Substitution analysis of a minibinder against a DsrE/DsrF-like protein

The binder covers a helical stretch of the target, acidic at one end and largely nonpolar at the other, together with neighbouring strands that carry leucine, histidine and tryptophan. The target is a DsrE/DsrF-like family protein from Alcanivoracaceae, possibly a single domain of it, and the binder is an 87-residue miniprotein. All structures and binding changes described here are computational predictions, not experimental observations.

Target sequence: MSPLLICRTPPHQDDSLAELLDMALTLAAFGQSVTLLFLGEAIQHLIGHGPATGRRDITELLNALSDYGITCAAPHSALETVTPFVPVTAVNDDALPALLAQASHAWGW

Starting binder sequence: SAAARRRRARMRLFIEGDRVVAEARLDEPLPNPAAPVDPLEDPALAGVPVEVRRSRNVVRLYVPAEYSTAEVPFAMRDELRRLVLEQ

Here is the predicted structure of the unmutated complex.
């Protein structure tokens, strides 16, 4: 049904988000509606940190995700502490277990 | 895995023409250049025409786009990771 891709690592730690975006774009190109869920320290990707030393800069790609039918999401509690530079769907913390249980493909780092 | 980070591979997944491509680019050549690169263990790739290309620092899997349903892109990524981590 709808893929759920989960990012759990902060900016500058590794290429996890860049690799998840590659997957999301591939799935979207074949007509799947993809949700990219940012948990824990991964929320820091959404507040506009500069290019990582020695890593891909994905800032412009994050701004374009809605054009591909890819939704960025994060827990409501995490969004209370930051101001994202892209649209982010808030997931009530109570609804998170149900969201994860209903996902057709849960994939994460 | 922790092993993948130590080997330092840059992984990409993208569409090129009419094929899905999974690519691993290694900072250092694989330690066993004679090792087979056969990505056929994942059930999601059964019956899927997978082309494997390998150079000293790059391994690629190619799958025609018409086979890119549901599990195939995930299986390509997982198989590529397995191939470049070497057991």
């Amino acid at each position: 049904m709808s893929p759920l891709l989960i990012c759990r690592t902060p900016p500058h730690q590794d290429d996890s988000l860049a690799e998840l975006l590659d997957m999301a774009l591939t799935l979207a190109a074949f007509g799947q509606s993809v949700t990219l869920l940012f948990l824990g320290e991964a929320i820091q990707h959404l507040i506009g940190h500069g290019p990582a030393t020695g890593r891909r800069d994905i800032t412009e790609l994050l701004n374009a995700l809605s054009d591909y039918g890819i939704t960025c999401a994060a827990p409501h509690s995490a969004l209370e502490t930051v101001t994202p530079f892209v649209p982010v769907t808030a997931v009530n913390d109570d609804a998170l277990p149900a969201l994860l249980a209903q996902a057709s493909h849960a994939w994460g780092w | 895995s922790a092993a993948a980070r130590r080997r330092r591979a840059r992984m990409r997944l993208f569409i090129e023409g009419d094929r899905v491509v999974a690519e691993a680019r290694l900072d250092e050549p694989l330690p066993n250049p004679a090792a087979p690169v056969d990505p056929l263990e994942d059930p999601a790739l059964a019956g899927v025409p997978v082309e494997v290309r390998r150079s000293r620092n790059v391994v690629r899997l190619y799958v025609p786009a018409e086979y890119s349903t549901a599990e195939v892109p995930f299986a390509m990524r997982d198989e590529l990771r397995r191939l470049v981590l070497e057991q």

The starting binder meets the target mainly through its first strand and first helix. Every substitution is in the binder, and each mutant is built from and compared with the parent sequence, meaning the best design up to that point.

(1) Phe14→Arg alters a first-strand residue that only grazes target Thr26. Predicted binding stays level, and the parent sequence is kept. Arginine is just as peripheral, which probably explains the tolerance. Elsewhere, binder Ile15 reaches target Thr26, while binder Arg81 loses its salt bridge to target Glu19.

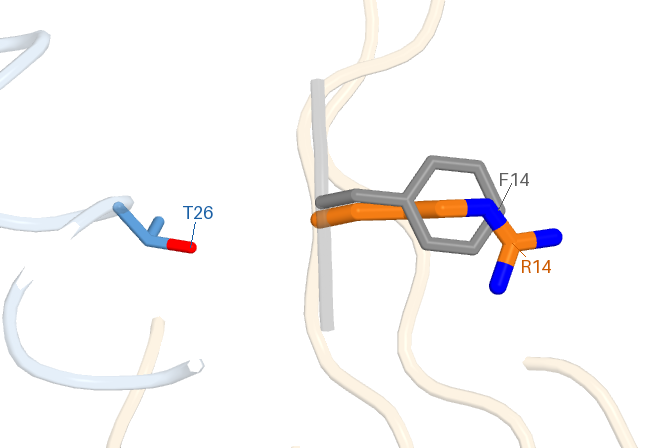
Phe14→Arg near target Thr26, with the old side chain in gray, the new one in orange and the target in blue. In every panel, a dashed line is a polar contact in that particular model; the text goes by what most predictions agree on, which may be fewer bonds.

(2) Arg12→Trp + Glu71→Ser + Arg77→Ile replaces charged interface residues. Arg12 pairs with target Asp22, close to the like charge of target Arg56. In the helix, Glu71 hydrogen-bonds to target His105, and Arg77 pairs with target Glu19 while lying against Trp107 and Trp109. Predicted affinity is greatly diminished, and the mutant is discarded. It cannot be placed reliably on the target. Leaving the target's acidic residues without these arginine partners is a plausible cause, although the substitutions cannot be separated.

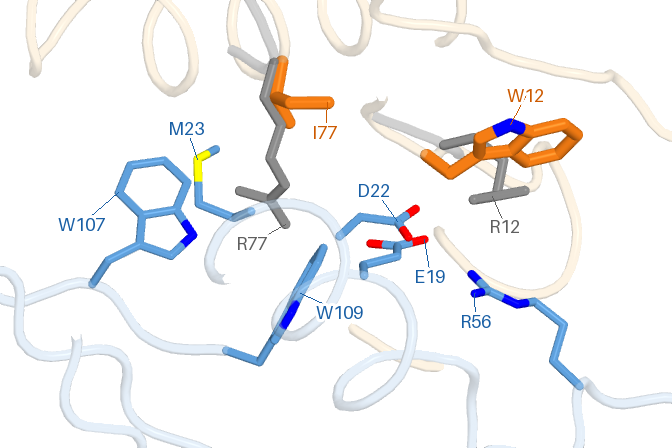
Arg12→Trp and Arg77→Ile, overlaid on the parent's pose, with target Glu19, Asp22, Arg56, Trp107 and Trp109.

(3) Met11→Ile + Leu13→Ile + Phe74→Ile changes hydrophobic side chains. Met11 rests against target Glu19. Leu13 hydrogen-bonds through its backbone to target Asp22 and also touches Met23 and Thr26, while Phe74 lies among target Leu5, Met23, Leu27, His105 and Trp107. Modelled binding deteriorates sharply, so the parent sequence stands. No dependable binding mode emerges. All the new residues are still nonpolar, which suggests that shape matters in at least one of these positions.

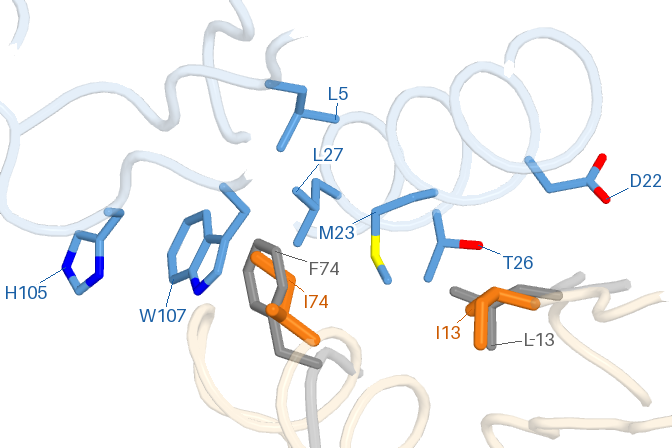
Leu13→Ile and Phe74→Ile with target Leu5, Asp22, Met23, Thr26, Leu27, His105 and Trp107.

(4) Phe14→Arg + Pro31→Ala + Pro73→Ile combines the first substitution with changes at Pro31, a loop residue without lasting target contact, and Pro73, a helix residue against target Met23, Thr26 and Leu27. The binder's hold is predicted to tighten, and this mutant becomes the parent sequence. Ile73 keeps the proline's partners and adds target Phe30. Binder Ala70 and Phe74 reach target Gln32 and Pro3, respectively, although the Glu71 hydrogen bond and Arg81 salt bridge are lost. Fuller coverage of the nonpolar surface by isoleucine is a reasonable explanation, since Arg14 alone is neutral and Ala31 stays off the interface, but the effect is not isolated.

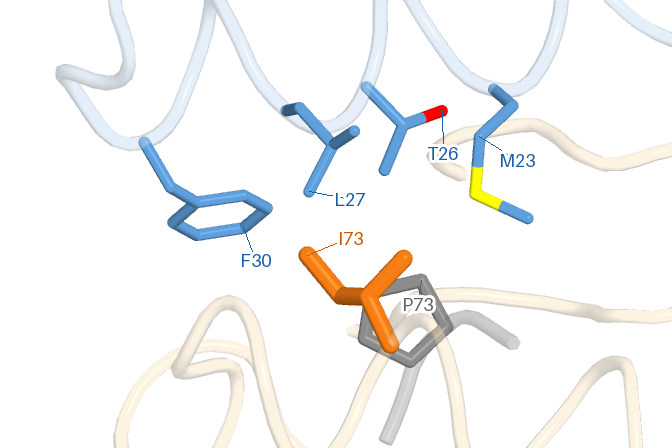
Pro73→Ile with target Met23, Thr26, Leu27 and Phe30.

(5) Leu13→Arg puts a charge on the strand residue that touches target Asp22, Met23 and Thr26. Predicted binding is severely impaired, and the substitution is dropped. The model finds no convincing placement. Although target Asp22 might seem to invite arginine, the side chain here probably needs to lie against Met23 and Thr26, where a charge would be costly to bury.

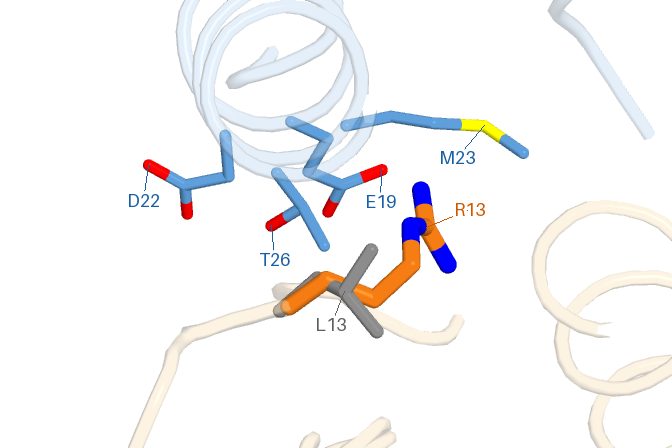
Leu13→Arg with target Glu19, Asp22, Met23 and Thr26.

(6) Arg5→Phe + Ile73→Met + Arg77→Lys spans a loop and the helix. In the current parent, Arg5 touches target Trp109 and hydrogen-bonds to its backbone, Ile73 covers target Met23, Thr26, Leu27 and Phe30, and Arg77 lies against target Met23 and Trp107. The mutant is predicted to engage the target far less strongly and is not kept. Met73 preserves the isoleucine's contacts, but Phe5 leaves the target, Lys77 touches only Met23, and binder Phe74 loses target Leu27. A new salt bridge from binder Arg6 to target Asp14 apparently fails to compensate. Lost contact with the target's tryptophans may contribute, since lysine lacks the flat guanidinium group that suits aromatic rings.

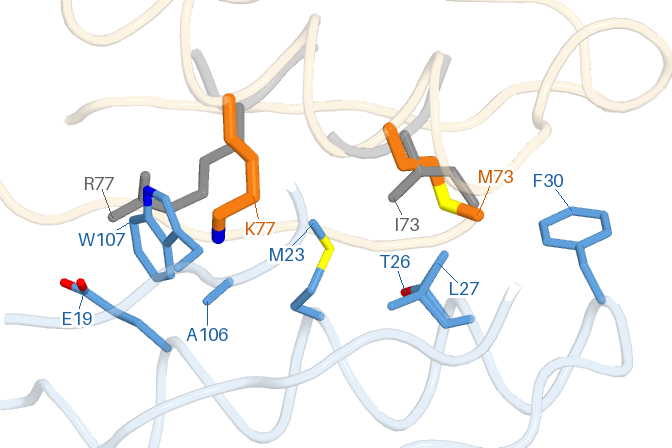
Ile73→Met and Arg77→Lys with target Glu19, Met23, Thr26, Leu27, Phe30 and Trp107.

(7) Leu13→Val + Ser68→Arg + Met76→Val affects the strand residue over target Met23 and Thr26, a loop serine beside target Phe30, and a helix methionine with no persistent target contact. Computed binding drops steeply, leaving the parent sequence unchanged. The complex has no well-defined arrangement. Valine may be too short at position 13, or arginine unwelcome beside the aromatic ring, and an effect of Val76 on the fold is also possible.

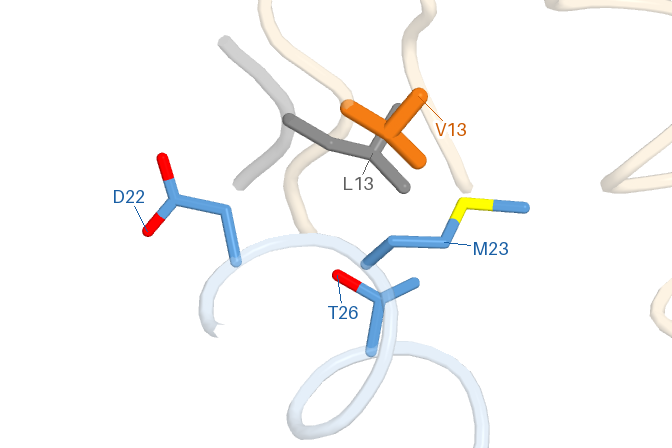
Leu13→Val with target Asp22, Met23 and Thr26.

(8) Arg8→Met + Arg12→Trp + Phe74→Leu changes a loop residue off the interface, the salt-bridge partner of target Asp22, and the ring that now touches target Pro3, Leu5, Met23 and Leu27. Predicted affinity falls far below that of the parent sequence, which is retained. No trustworthy pose is obtained. Tryptophan cannot supply the charge and leucine is smaller than phenylalanine, so either could be responsible.

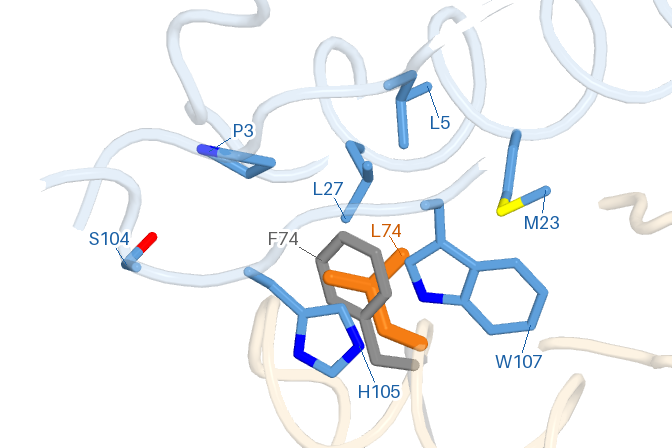
Phe74→Leu with target Pro3, Leu5, Met23, Leu27, His105 and Trp107.

(9) Arg12→Leu + Ala70→Tyr + Ile73→Val alters the partner of target Asp22, a small helix residue against target Gln32, and the isoleucine on the target's nonpolar helical face. Modelled binding deteriorates greatly, and the mutant is set aside. Its position on the target is unresolved. As in mutants 2 and 8, the charge at position 12 is gone, though crowding by Tyr70 or reduced coverage by Val73 could also matter.

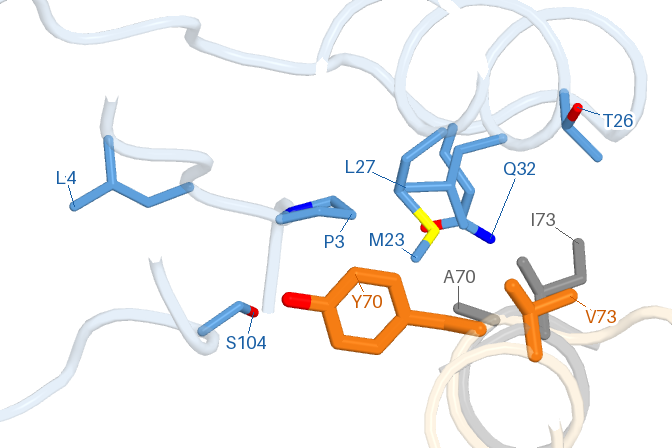
Ala70→Tyr and Ile73→Val, overlaid on the parent's pose, with target Pro3, Met23, Thr26, Leu27 and Gln32.

(10) Arg8→Leu + Leu13→Phe + Arg14→Asp changes the noncontacting loop arginine, the leucine against target Asp22, Met23 and Thr26, and its neighbour at the fringe of Thr26. The binder's hold is expected to loosen greatly, so none is adopted. Leu8 and Asp14 remain uninvolved or marginal. Phe13 touches the same residues as leucine but lacks the backbone hydrogen bond, and binder Arg12 also disengages from target Asp22. The bulky ring or the added negative charge may unsettle this strand.

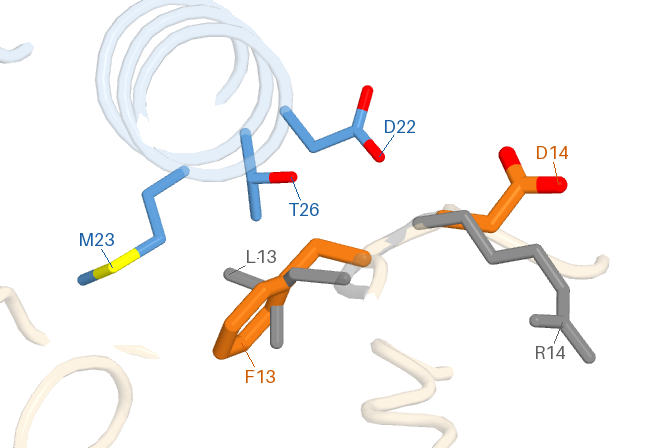
Leu13→Phe and Arg14→Asp with target Asp22, Met23 and Thr26.

(11) Ile15→Lys replaces a strand residue resting on target Phe30. Predicted binding is impaired, and isoleucine stays. Lysine still touches Phe30 and adds target Ala29, but binder Val20 loses target Thr26. The extra contact probably does not repay the cost of placing a flexible, charged side chain on a nonpolar patch.

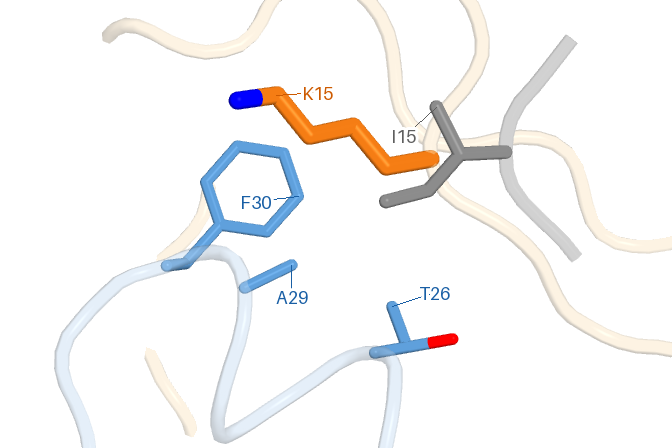
Ile15→Lys with target Thr26, Ala29 and Phe30.

(12) Leu13→Met varies the residue over target Asp22, Met23 and Thr26 on its own. The mutant is predicted to engage the target more strongly and becomes the parent sequence. Methionine keeps the backbone hydrogen bond to Asp22 and lies against Met23 and Thr26, but no longer presses on Asp22. With no new partner to explain the gain, one possibility is that an unbranched nonpolar chain fits this space more comfortably.

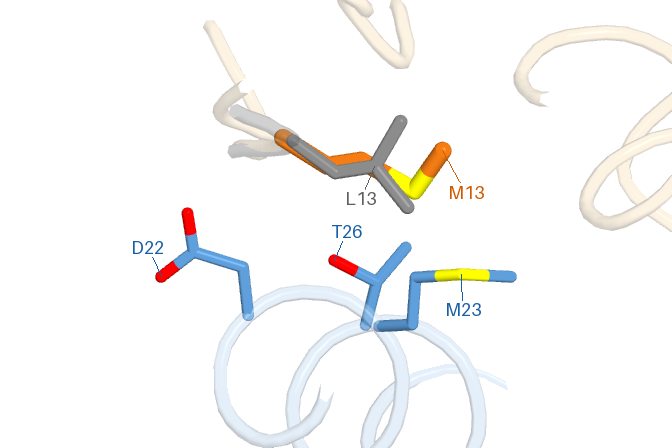
Leu13→Met with target Asp22, Met23 and Thr26.

(13) Arg7→Asn + Arg14→Asn + Ile15→Val shortens each side chain concerned. In this parent, loop residue Arg7 pairs with target Glu19 and touches Trp109, Arg14 skims target Thr26, and Ile15 meets target Phe30. Predicted binding drops, and the mutant is not carried forward. Asn7 loses its target contacts, whereas Asn14 and Val15 keep those of their predecessors. The missing salt bridge is the most visible loss, although the smaller valine may share responsibility.

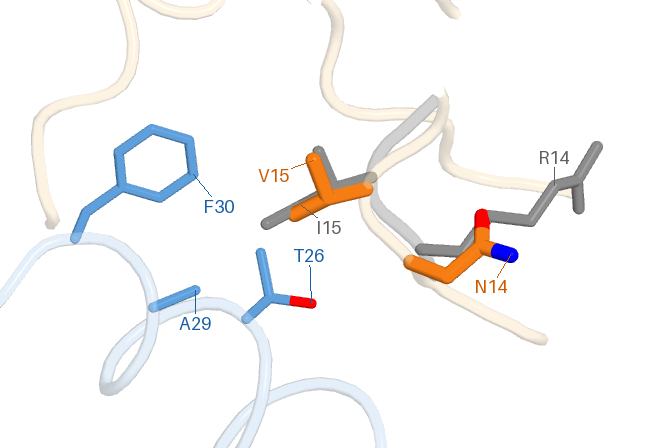
Arg14→Asn and Ile15→Val with target Thr26, Ala29 and Phe30.

(14) Met13→Pro + Asp78→Glu + Arg81→Lys changes the strand residue hydrogen-bonded to target Asp22, a helix aspartate without steady target contact, and an arginine against target Trp109. Computed affinity is much diminished, and the parent sequence stands. The binder cannot be positioned with confidence. Proline lacks a backbone amide hydrogen and tends to distort strands, making it a likelier cause than the conservative helix substitutions.

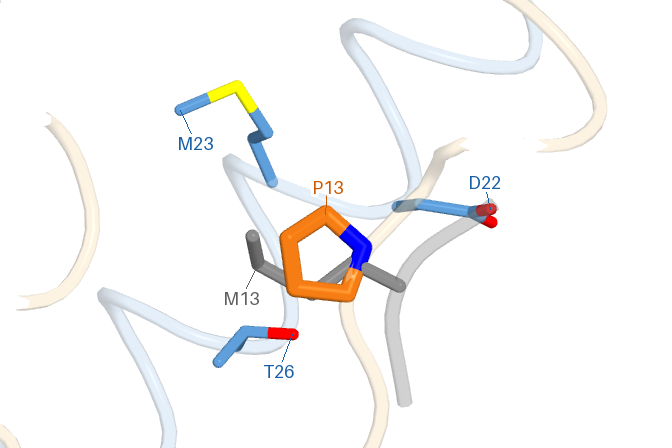
Met13→Pro, overlaid on the parent's pose, with target Asp22, Met23 and Thr26.

(15) Met13→Ile + Leu26→Val + Phe74→Ile alters the methionine over target Met23 and Thr26, a second-strand leucine off the interface, and the ring among target Pro3, Leu5, Met23, Leu27 and Ala106. Predicted binding deteriorates sharply, and all are rejected. Ile13 keeps its backbone hydrogen bond and touches target Asp22 and Met23 but misses Thr26, while Val26 stays uninvolved. Ile74 touches only target His105. Binder Glu71 regains its hydrogen bond to that histidine and binder Ile73 meets target Met23, yet the nonpolar patch vacated by the ring probably matters more.

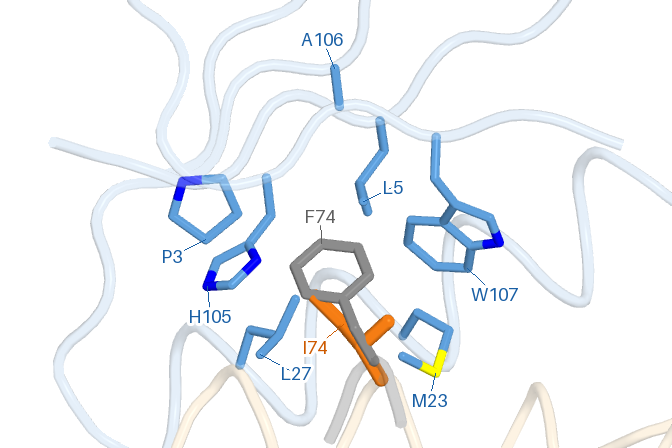
Phe74→Ile with target Pro3, Leu5, Met23, Leu27, His105, Ala106 and Trp107.

(16) Met13→Leu + Arg14→Tyr + Asp78→Pro restores leucine over target Met23 and Thr26, and changes the arginine at the edge of Thr26 and the noncontacting helix aspartate. The binder's grip is predicted to hold about steady, and the parent sequence is kept. Leu13 recovers its earlier contacts and Tyr14 remains peripheral. Pro78 reaches target Trp107, while binder Arg77 loses target Met23. Since methionine outperforms leucine in mutant 12, the other substitutions may offset a cost of the reversion.

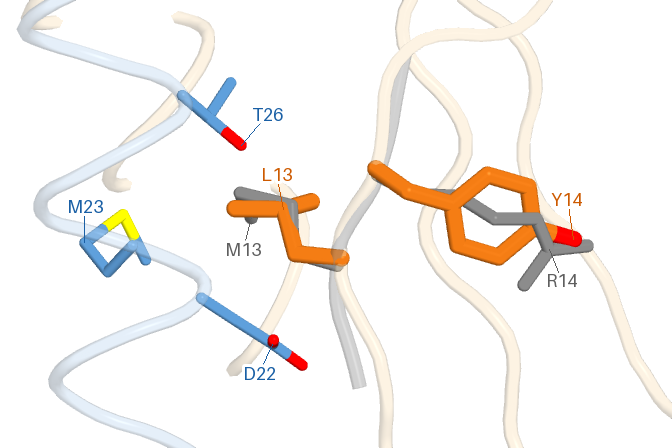
Met13→Leu and Arg14→Tyr with target Asp22, Met23 and Thr26.

(17) Ala46→Arg + Ala65→Asn + Ser68→Ile changes loop residues only. Ala46 has no lasting target contact, whereas Ala65 and Ser68 both touch target Phe30. Predicted binding is improved, and the mutant becomes the parent sequence. The partners are unchanged, with Arg46 off the interface and Asn65 and Ile68 against Phe30. Larger side chains, especially the nonpolar isoleucine, may cover the ring more completely, but no substitution can be credited individually.

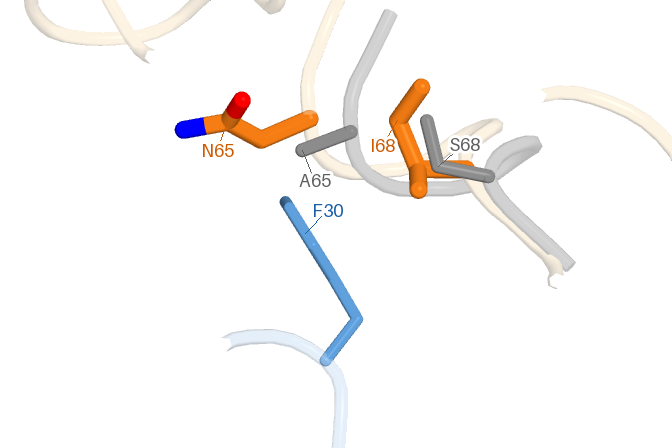
Ala65→Asn and Ser68→Ile with target Phe30.

(18) Met11→Ala trims the strand residue against target Glu19. The mutant is predicted to engage the target about as strongly as the parent sequence, so methionine is retained. Alanine still touches Glu19 and adds a backbone hydrogen bond to it. Binder Arg10 gains a salt bridge to target Asp15, and binder Arg81 touches target Trp109. Either the long side chain contributes little or these gains balance its removal.

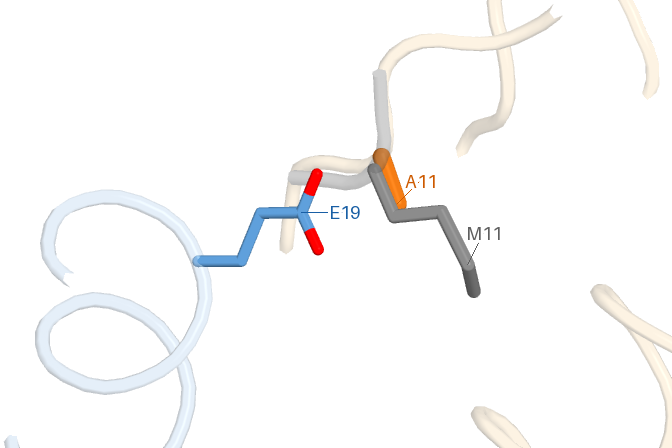
Met11→Ala with target Glu19.

The best design overall is mutant 17, which carries Leu13→Met + Phe14→Arg + Pro31→Ala + Ala46→Arg + Ala65→Asn + Ser68→Ile + Pro73→Ile. It is predicted to bind far better than the starting binder, with a confidently modelled interface.

Final binder sequence: SAAARRRRARMRMRIEGDRVVAEARLDEPLANPAAPVDPLEDPALRGVPVEVRRSRNVVRLYVPNEYITAEVIFAMRDELRRLVLEQ

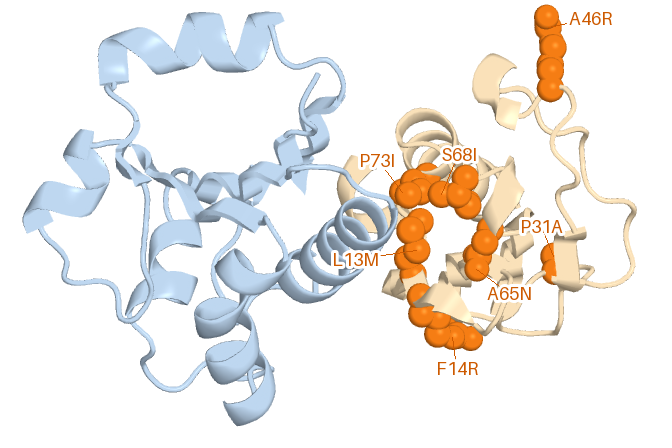
The final complex, with the target in pale blue, the binder in pale orange and side chains that differ from the start as orange spheres.

Against this target, the predictions favor a nonpolar centre bordered by arginines. Binder position 13, over target Met23 and Thr26, does best with methionine and accepts leucine, both keeping a backbone hydrogen bond to target Asp22. Phenylalanine at 74 spans target Pro3, Leu5, Met23, Leu27 and Trp107, and isoleucine at 73 covers target Thr26 and Leu27. Target Phe30 is best surrounded by uncharged binder residues, here Ile15, Val20, Asn65 and Ile68. On the acidic side, binder Arg12 pairs with target Asp22, and binder Arg77 pairs with target Glu19 while lying against Trp107. Binder positions 11 and 14 are more forgiving, accepting alanine and arginine, respectively, without a clear predicted change.

The clearest things to avoid are arginine at binder position 13 and lysine at 15, each of which weakens predicted binding on its own. The predictions also disfavor isoleucine, valine, phenylalanine or proline at 13, smaller aliphatic residues at 74, and replacement of Arg12, Arg77 or the loop residues Arg5 and Arg7, although that evidence comes only from mutants with several substitutions.